Engineer: The target is large ribosomal subunit protein uL29 from Pseudomonadota: MKASELRGKDAAGLNQELSELLKAQFSLRMQKATQQLQNTSQLKKVRKDIARVQTVLTQKANAK

The starting nanobody, numbered sequentially like the target, is: QVQLQESGGGLVQPGGSLRLSCAASGSISSAHSMGWYRQTPGNQRELVATIIGRTTTDYADSLKGRFTISRENAENTVYLQMNSLKPEDTAIYYCKYEDFGGPGPTEEYWGQGTQVTVSS

Structure prediction before any mutation:
Amino acid sequence: MKASELRGKDAAGLNQELSELLKAQFSLRMQKATQQLQNTSQLKKVRKDIARVQTVLTQKANAK
Amino acid sequence: QVQLQESGGGLVQPGGSLRLSCAASGSISSAHSMGWYRQTPGNQRELVATIIGRTTTDYADSLKGRFTISRENAENTVYLQMNSLKPEDTAIYYCKYEDFGGPGPTEEYWGQGTQVTVSS
């Protein structure tokens, strides 16, 4: 998802999405470490979207 | 256990559009992927699109721009919007659910499939 689309969400919705993505990242990292991860591109995509959500949350906090 | 039910397939003319739905029921993990795969006779299932959460999407390179996967906030339902359909898109489309939140290997579940036929 692009950063512009994320800026349309409120901070509560973004924090919920961040929580879901962090849980997914942790699970995917554990599966990679135990050689049980079948689709490694999922980890890369989740990492990128975590960074985008964090950036948007910081921008919203600064614009107050 | 997770059960998946696909719907929305059918016959459509080239250049047309269809929207597929996949409803998941049962014990849904917060750490999971849902996605769409397709299969023609004599071939392996191929990736169409996947989604993690509501924002993390991935597509087969050849299908970018024509197909869009999405998910509604409070529902265990994912959608595949298929635009500018071509005869080569004719296939059985399967929904897949991957649970990677557990301690063991990724668990995967498949729907029964829905037929999409693109023909004049």

Analyst: Every structure and binding effect here is computed, not measured.

Engineer: The first variant has G53S and T55I in CDR2, with F100L and P103N in CDR3. The start has no reliable pose, so the old contacts are unknown. Is this variant going to bind worse?

Analyst: No, it is predicted to bind better and becomes the incumbent. Ile55 packs against target Met1, Leu6, Glu17, Leu21 and Asp49, plausibly covering a partly hydrophobic patch better than threonine can. Ser53 hydrogen-bonds to target Glu17 and rests on Leu21. Leu100 sits on target Ala24, its backbone hydrogen-bonding to Ser27, while Asn103 grazes Phe26. No single change can take the credit.

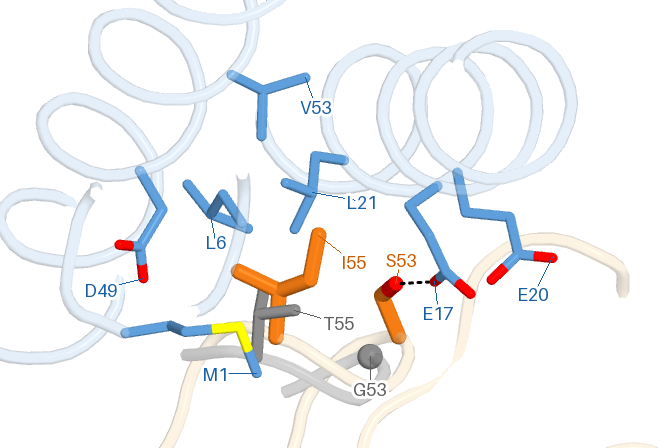
T55I and G53S near target Met1, Leu6, Glu17 and Leu21, with old side chains gray, new ones orange and target residues blue. Dashes in these pictures mark polar contacts in a single prediction; a bond that most other predictions lack is treated as absent in the text.

Engineer: In CDR2, Thr50 brushes target Gln42, while Asp58 hydrogen-bonds to target Ser41 and makes a salt bridge with Lys45. Does the T50S, D58P variant hold on more tightly?

Analyst: Seemingly not; its predicted grip loosens greatly, leaving no dependable pose. Proline cannot pair with lysine's charge and restricts the backbone, which may explain it, though T50S could contribute.

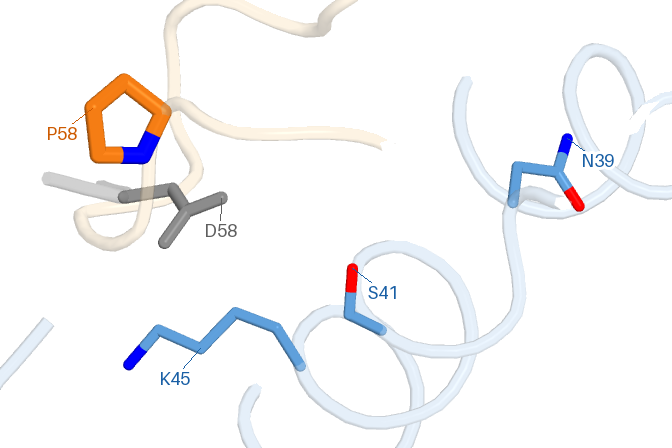
D58P beside target Asn39, Ser41 and Lys45.

Engineer: Ser30 in CDR1 skims target Glu20 and Lys23. Thr56 in CDR2 packs against target Lys45 and Val46 and hydrogen-bonds to Asp49. Suppose S30Q and T56D were present. Would this be a poorer binder?

Analyst: Yes, a much poorer one in the prediction, with no settled pose. Asp56 would bring a negative charge up to target Asp49, a likely repulsion, although the changes are not separated.

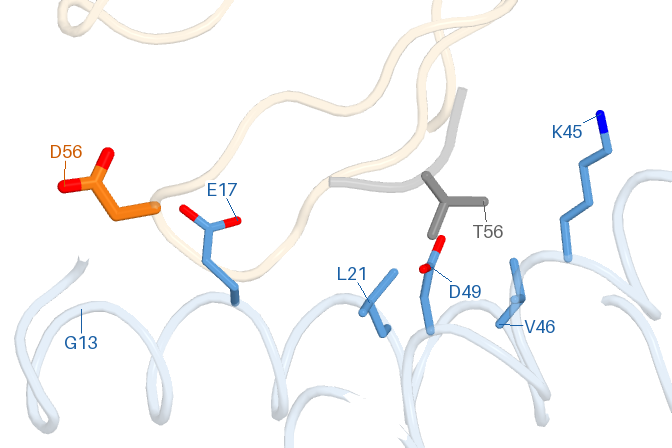
T56D laid onto the incumbent's pose, near target Lys45, Val46 and Asp49.

Engineer: Ser33 in CDR1 hydrogen-bonds to target Gln42, and Ile55, Thr56 and Leu100 sit as described. Suppose S33L, I55H, T56L and L100N were introduced. What would happen to binding?

Analyst: It would probably weaken sharply, and no convincing pose remains. Two hydrogen-bonding hydroxyls disappear and two hydrophobic side chains turn polar, so any of them could be responsible.

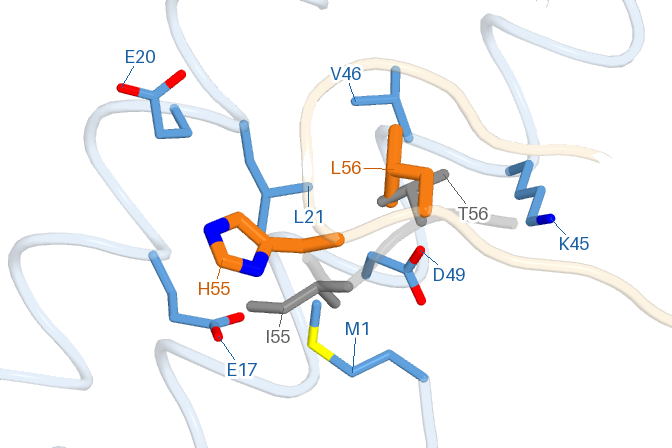
I55H and T56L near target Met1, Leu21, Val46 and Asp49.

Engineer: Ile52 in CDR2 rests against target Gln42, and Leu100 against target Ala24. Does I52L with L100Y weaken or strengthen the association?

Analyst: It weakens the modelled association, and the pose becomes uncertain. Leucine branches differently from isoleucine and tyrosine is bulkier than leucine, so either might spoil the fit against the target's helices.

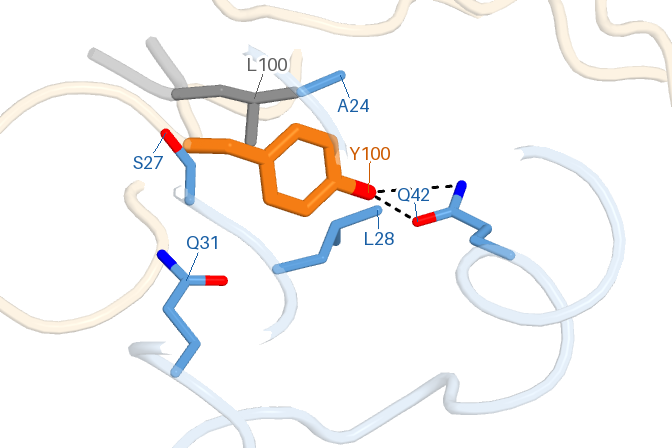
L100Y near target Ala24, Ser27, Leu28 and Gln31.

Engineer: His32 in CDR1 has no steady contact with the target. Rate H32K: helps, hurts, or neutral?

Analyst: It helps predicted binding, and this variant becomes the incumbent. Lys32 only grazes target Glu20, but the binder's framework Arg71 gains a salt bridge to that glutamate, while Ser53 loses its hydrogen bond to target Glu17. Extra positive charge may suit this acidic stretch, and part of the benefit could be indirect.

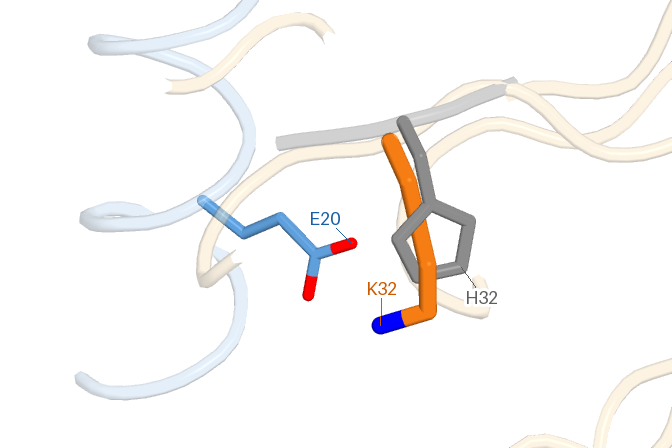
H32K beside target Glu20.

Engineer: Ser30 now hydrogen-bonds to target Lys23, and Glu98 in CDR3 just reaches target Gln31. Is the S30Q, E98L variant going to bind worse?

Analyst: No, better by prediction, so it is the new incumbent. Gln30 keeps the hydrogen bond and also packs along Lys23. Leu98 makes no lasting contact, yet Leu100 gains packing against target Leu28, and Thr106 in CDR3 against target Gln31. Glutamine's reach or a resettled CDR3 might explain the gain. Since Gln30 is acceptable here, T56D looks the likelier cause of the earlier loss.

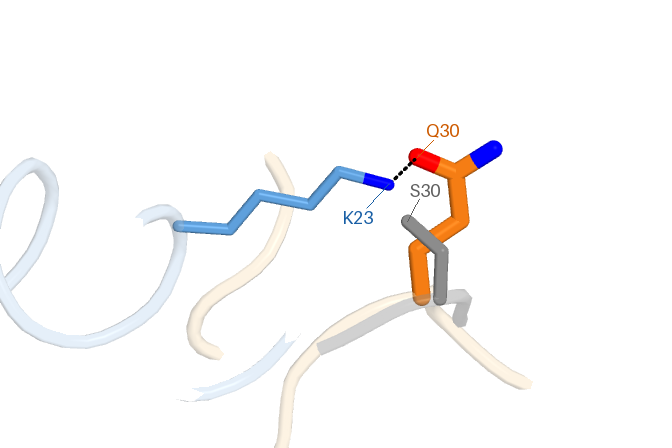
S30Q beside target Lys23.

Engineer: Ile55 still covers the patch around target Leu6 and Leu21, and Asp58 pairs with target Lys45. Does the I55T, D58G variant hold on more tightly?

Analyst: Seemingly not; the computed grip is far looser, with no trustworthy pose. Threonine offers less hydrophobic surface and glycine cannot form the salt bridge, so two likely anchors suffer together.

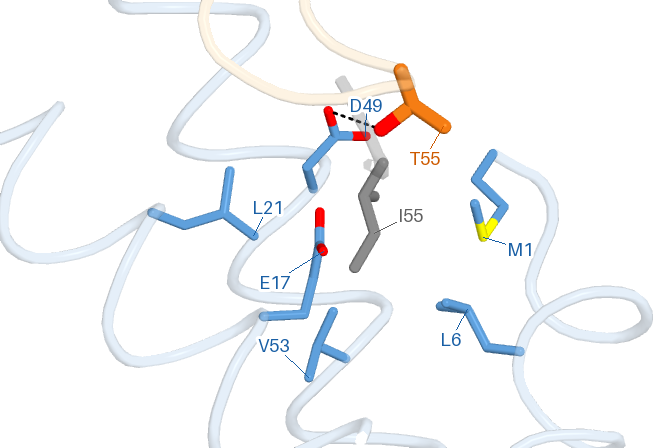
I55T near target Met1, Leu6, Glu17 and Leu21.

Engineer: Leu100 lies against target Ala24, Ser27 and Leu28. Suppose L100F alone were present. Would this be a poorer binder?

Analyst: Yes, it is expected to be far poorer. Phe100 still packs against Ala24 and Leu28, and trades the Ser27 contact for a backbone hydrogen bond to target Gln31. Those contacts hardly explain so large a drop; perhaps a flat ring fits this helical surface less well than leucine.

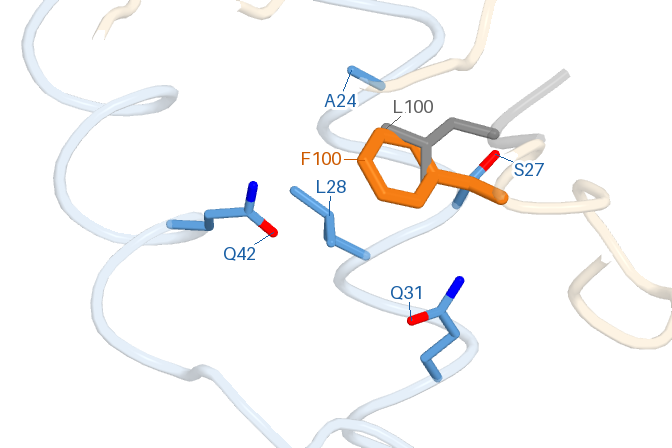
L100F near target Ala24, Ser27, Leu28 and Gln31.

Engineer: Ile52 still leans on target Gln42. Suppose I52G were introduced. What would happen to binding?

Analyst: It would probably weaken greatly, and the pose is no longer reliable. Glycine removes the packing side chain and may loosen CDR2. This change stands alone, so position 52 matters despite its modest contact.

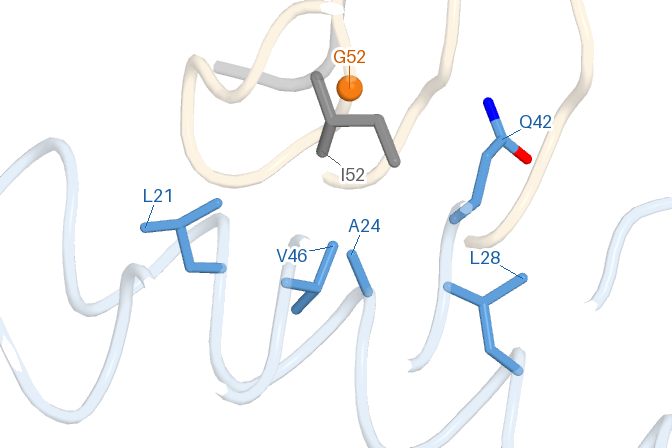
I52G laid onto the incumbent's pose, near target Leu21, Gln42 and Val46.

Engineer: Ala31 in CDR1 nestles against target Lys23 and Ala24, and Ile55 occupies its patch. Does A31E with I55H weaken or strengthen the association?

Analyst: It weakens it severely in the prediction, leaving no clear pose. Glutamate may be too large for alanine's place, and histidine too polar or wrongly shaped for isoleucine's. Their shares are unknown.

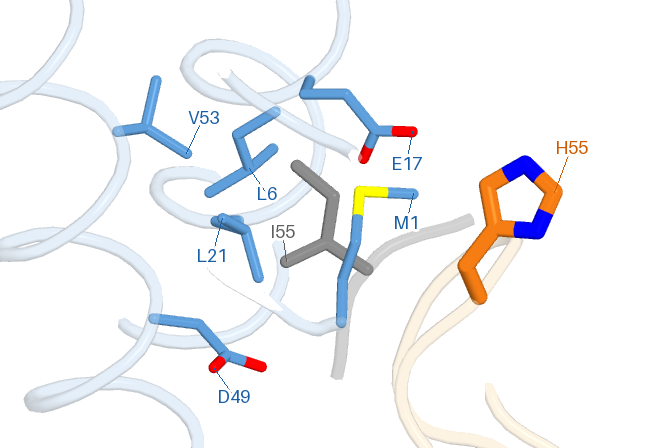
I55H near target Met1, Leu6, Leu21 and Asp49.

Engineer: Gln30 packs against and hydrogen-bonds to target Lys23, while Leu100 touches target Ala24, Ser27 and Leu28. Rate Q30S with L100F: helps, hurts, or neutral?

Analyst: It hurts predicted binding badly. Ser30 keeps the hydrogen bond but loses the packing, and Phe100 misses Leu28. Ser53 regains its bond to target Glu17, without rescuing the variant. L100F is very costly alone, so it could account for much of this.

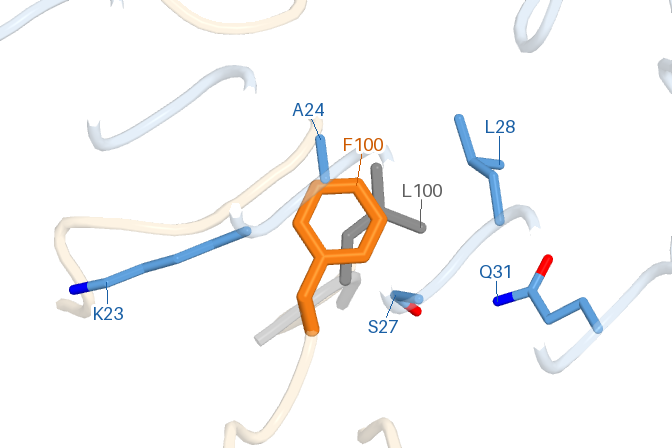
L100F near target Lys23, Ala24, Ser27 and Leu28.

Engineer: Ser53 packs against target Glu20 and Leu21, Leu98 has no steady partner, Leu100 sits as before, and Thr106 hydrogen-bonds to and packs against target Gln31. Is the S53T, L98E, L100F, T106S variant going to bind worse?

Analyst: Yes, worse in the model, and the pose shifts. Thr53 keeps serine's packing and Phe100 moves onto target Lys23 and Ala24. Glu98 hydrogen-bonds to target Gln31, Ser106 to target Ser27, and Lys32 to both while also touching Ala24. However, Gln30 loses its packing, Ser33 its bond to target Gln42, and Arg54 its backbone bond to target Glu17. The new bonds apparently fail to repay those losses.

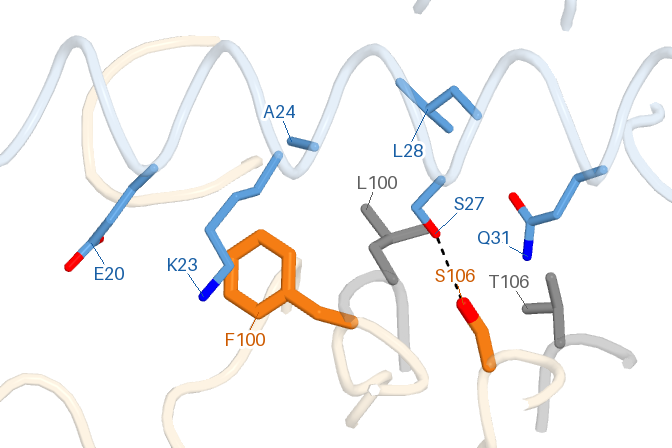
L100F and T106S near target Lys23, Ala24, Ser27 and Gln31.

Engineer: Gln30 lies along target Lys23, and Ser53 against target Glu20 and Leu21. Does the Q30N, S53L variant hold on more tightly?

Analyst: Seemingly not; its predicted grip loosens drastically and no firm pose emerges. Leucine may crowd a space that suits serine, while asparagine has less reach than glutamine.

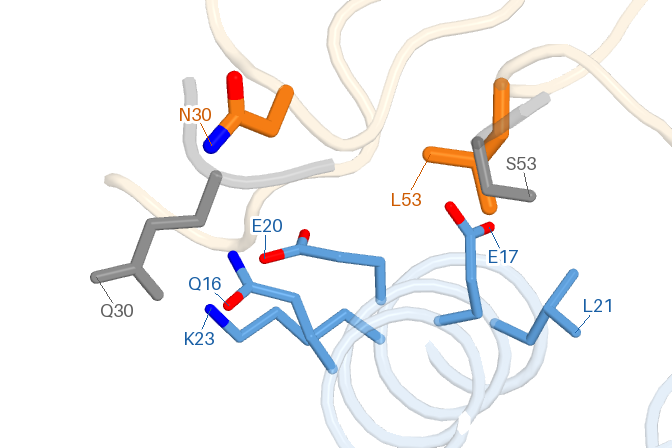
S53L and Q30N near target Glu17, Glu20, Leu21 and Lys23.

Engineer: Gln30 and Ala31 both touch target Lys23, and Asp58 pairs with target Lys45. Arg54 in CDR2 packs against target Glu17 and bonds to it through the backbone, but sits near the like-charged target Lys9. Suppose Q30W, A31Q, R54K and D58Y were present. Would this be a poorer binder?

Analyst: Yes, far poorer as computed, without a credible pose. Added bulk and the missing salt bridge are plausible causes, and Lys54 keeps the positive charge that may repel Lys9.

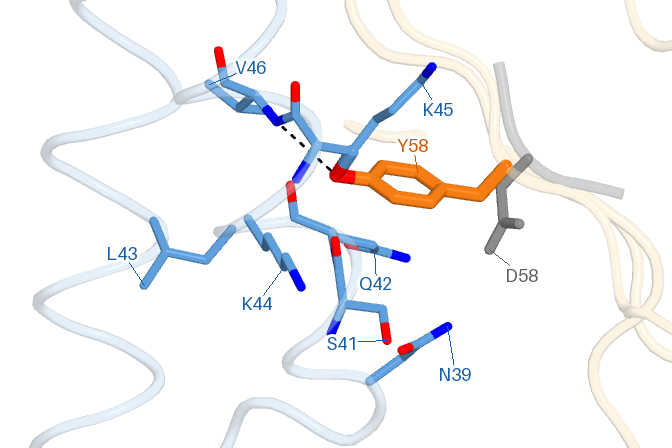
D58Y near target Ser41, Gln42 and Lys45.

Engineer: Thr50 lightly touches target Gln42, and Leu100 rests on target Ala24, Ser27 and Leu28. Suppose T50D and L100I were introduced. What would happen to binding?

Analyst: It would probably weaken a great deal, with the pose left undetermined. Aspartate could be costly to bury, and isoleucine branches nearer the backbone, so it may not reproduce leucine's fit.

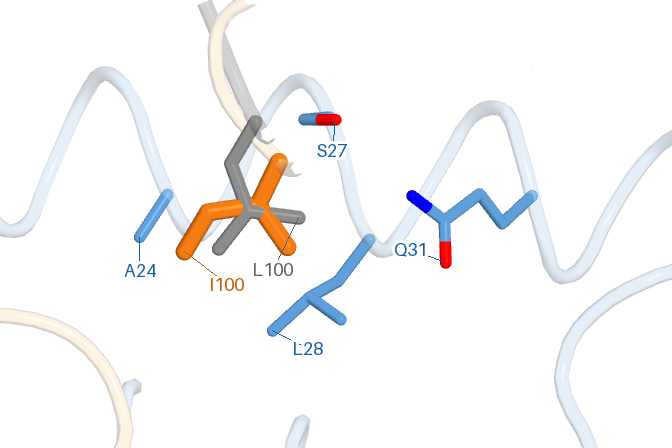
L100I near target Ala24, Ser27, Leu28 and Gln31.

Engineer: Ser53 sits against target Glu20 and Leu21, while Glu108 in CDR3 has no stable contact. Does S53R with E108S weaken or strengthen the association?

Analyst: It strongly weakens the predicted association, and no pose is convincing. Despite the nearby target glutamates, arginine may be too large here, as suspected for leucine. An indirect effect of E108S remains possible.

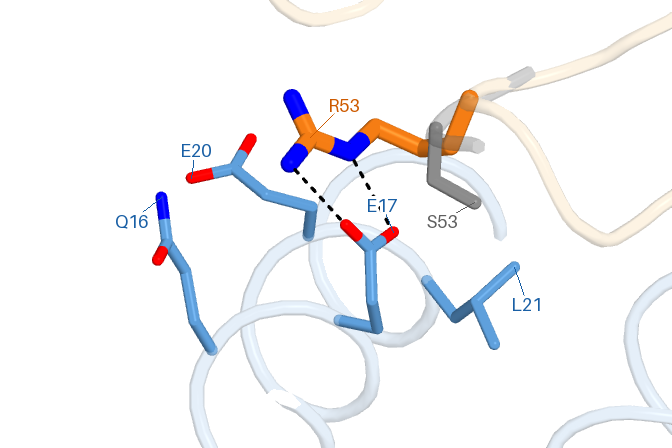
S53R near target Glu17, Glu20 and Leu21.

Engineer: Ala31 packs against target Lys23 and Ala24, and Ile52 against target Gln42. Leu98 has no regular partner, and Asn103 grazes target Phe26. Rate A31S, I52V, L98M and N103Q together: helps, hurts, or neutral?

Analyst: They hurt modelled binding substantially. Ser31 only skims target Lys23, Ala24 and Ser27, and Val52 packs against target Val46 instead of Gln42. Met98 brushes Gln42, Gln103 finds no steady contact, and Gln30 loses its packing against Lys23. Conservative changes seem to add up to a looser fit.

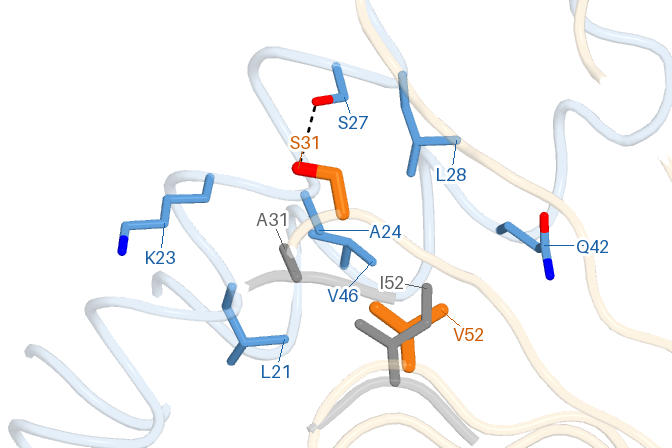
I52V and A31S near target Lys23, Ala24, Gln42 and Val46.

Engineer: Ala31 and Ile55 pack as before, Lys32 makes a backbone hydrogen bond to target Glu20, and Thr106 bonds to target Gln31. Is the A31S, K32H, I55L, T106I variant going to bind worse?

Analyst: Yes, much worse by prediction, with no assured pose. It undoes the favorable H32K and removes the Thr106 hydroxyl, so the loss cannot be pinned on leucine at 55.

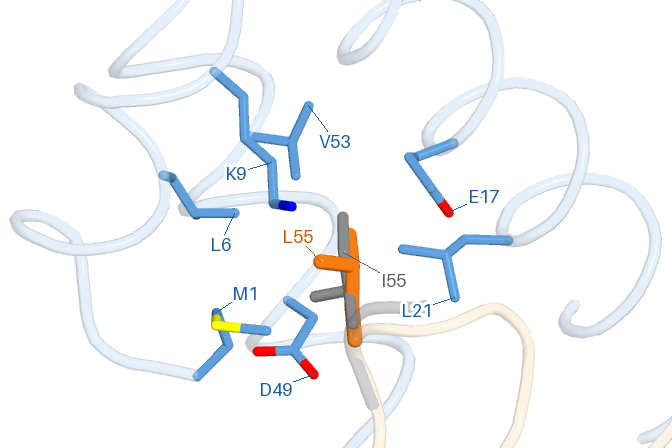
I55L near target Met1, Leu6, Glu17 and Leu21.

Engineer: Which design is best overall?

Analyst: The incumbent, carrying S30Q, H32K, G53S, T55I, E98L, F100L and P103N. It is predicted to bind far better than the start, with moderate confidence in its interface.

Its sequence is: QVQLQESGGGLVQPGGSLRLSCAASGSISQAKSMGWYRQTPGNQRELVATIISRITTDYADSLKGRFTISRENAENTVYLQMNSLKPEDTAIYYCKYLDLGGNGPTEEYWGQGTQVTVSS

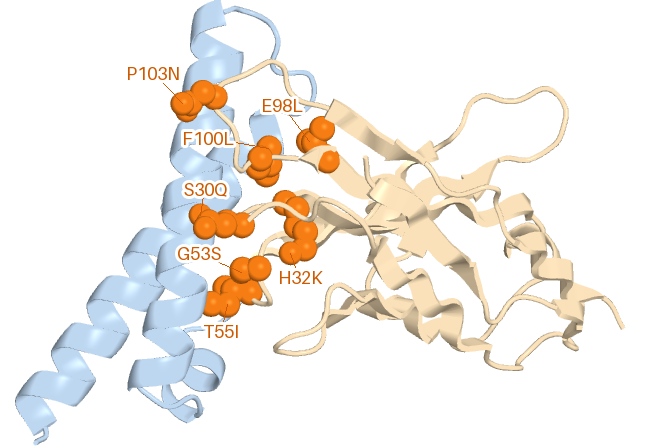
The final complex, with the target pale blue, the binder pale orange and side chains that differ from the start as orange spheres.

Engineer: What does this target want from a binder?

Analyst: The predictions favor closely fitted aliphatic side chains: Ile55 on the patch around target Met1, Leu6 and Leu21, Ile52 against target Gln42, and Leu100 against target Ala24, Ser27 and Leu28. They favor small residues at binder positions 31 and 53, and Lys32 and Arg71 near target Glu20. Polar partners complete the interface, with the binder residue named first: Gln30 with Lys23, Ser33 with Gln42, the Arg54 backbone with Glu17, Thr56 with Asp49, Asp58 with Lys45, and Thr106 with Gln31.

Single changes support lysine over histidine at 32 and argue against glycine at 52 and phenylalanine at 100. Less directly, combined changes suggest avoiding bulk at 31 and 53, polarity at 55, negative charge at 56 and loss of the carboxylate at 58.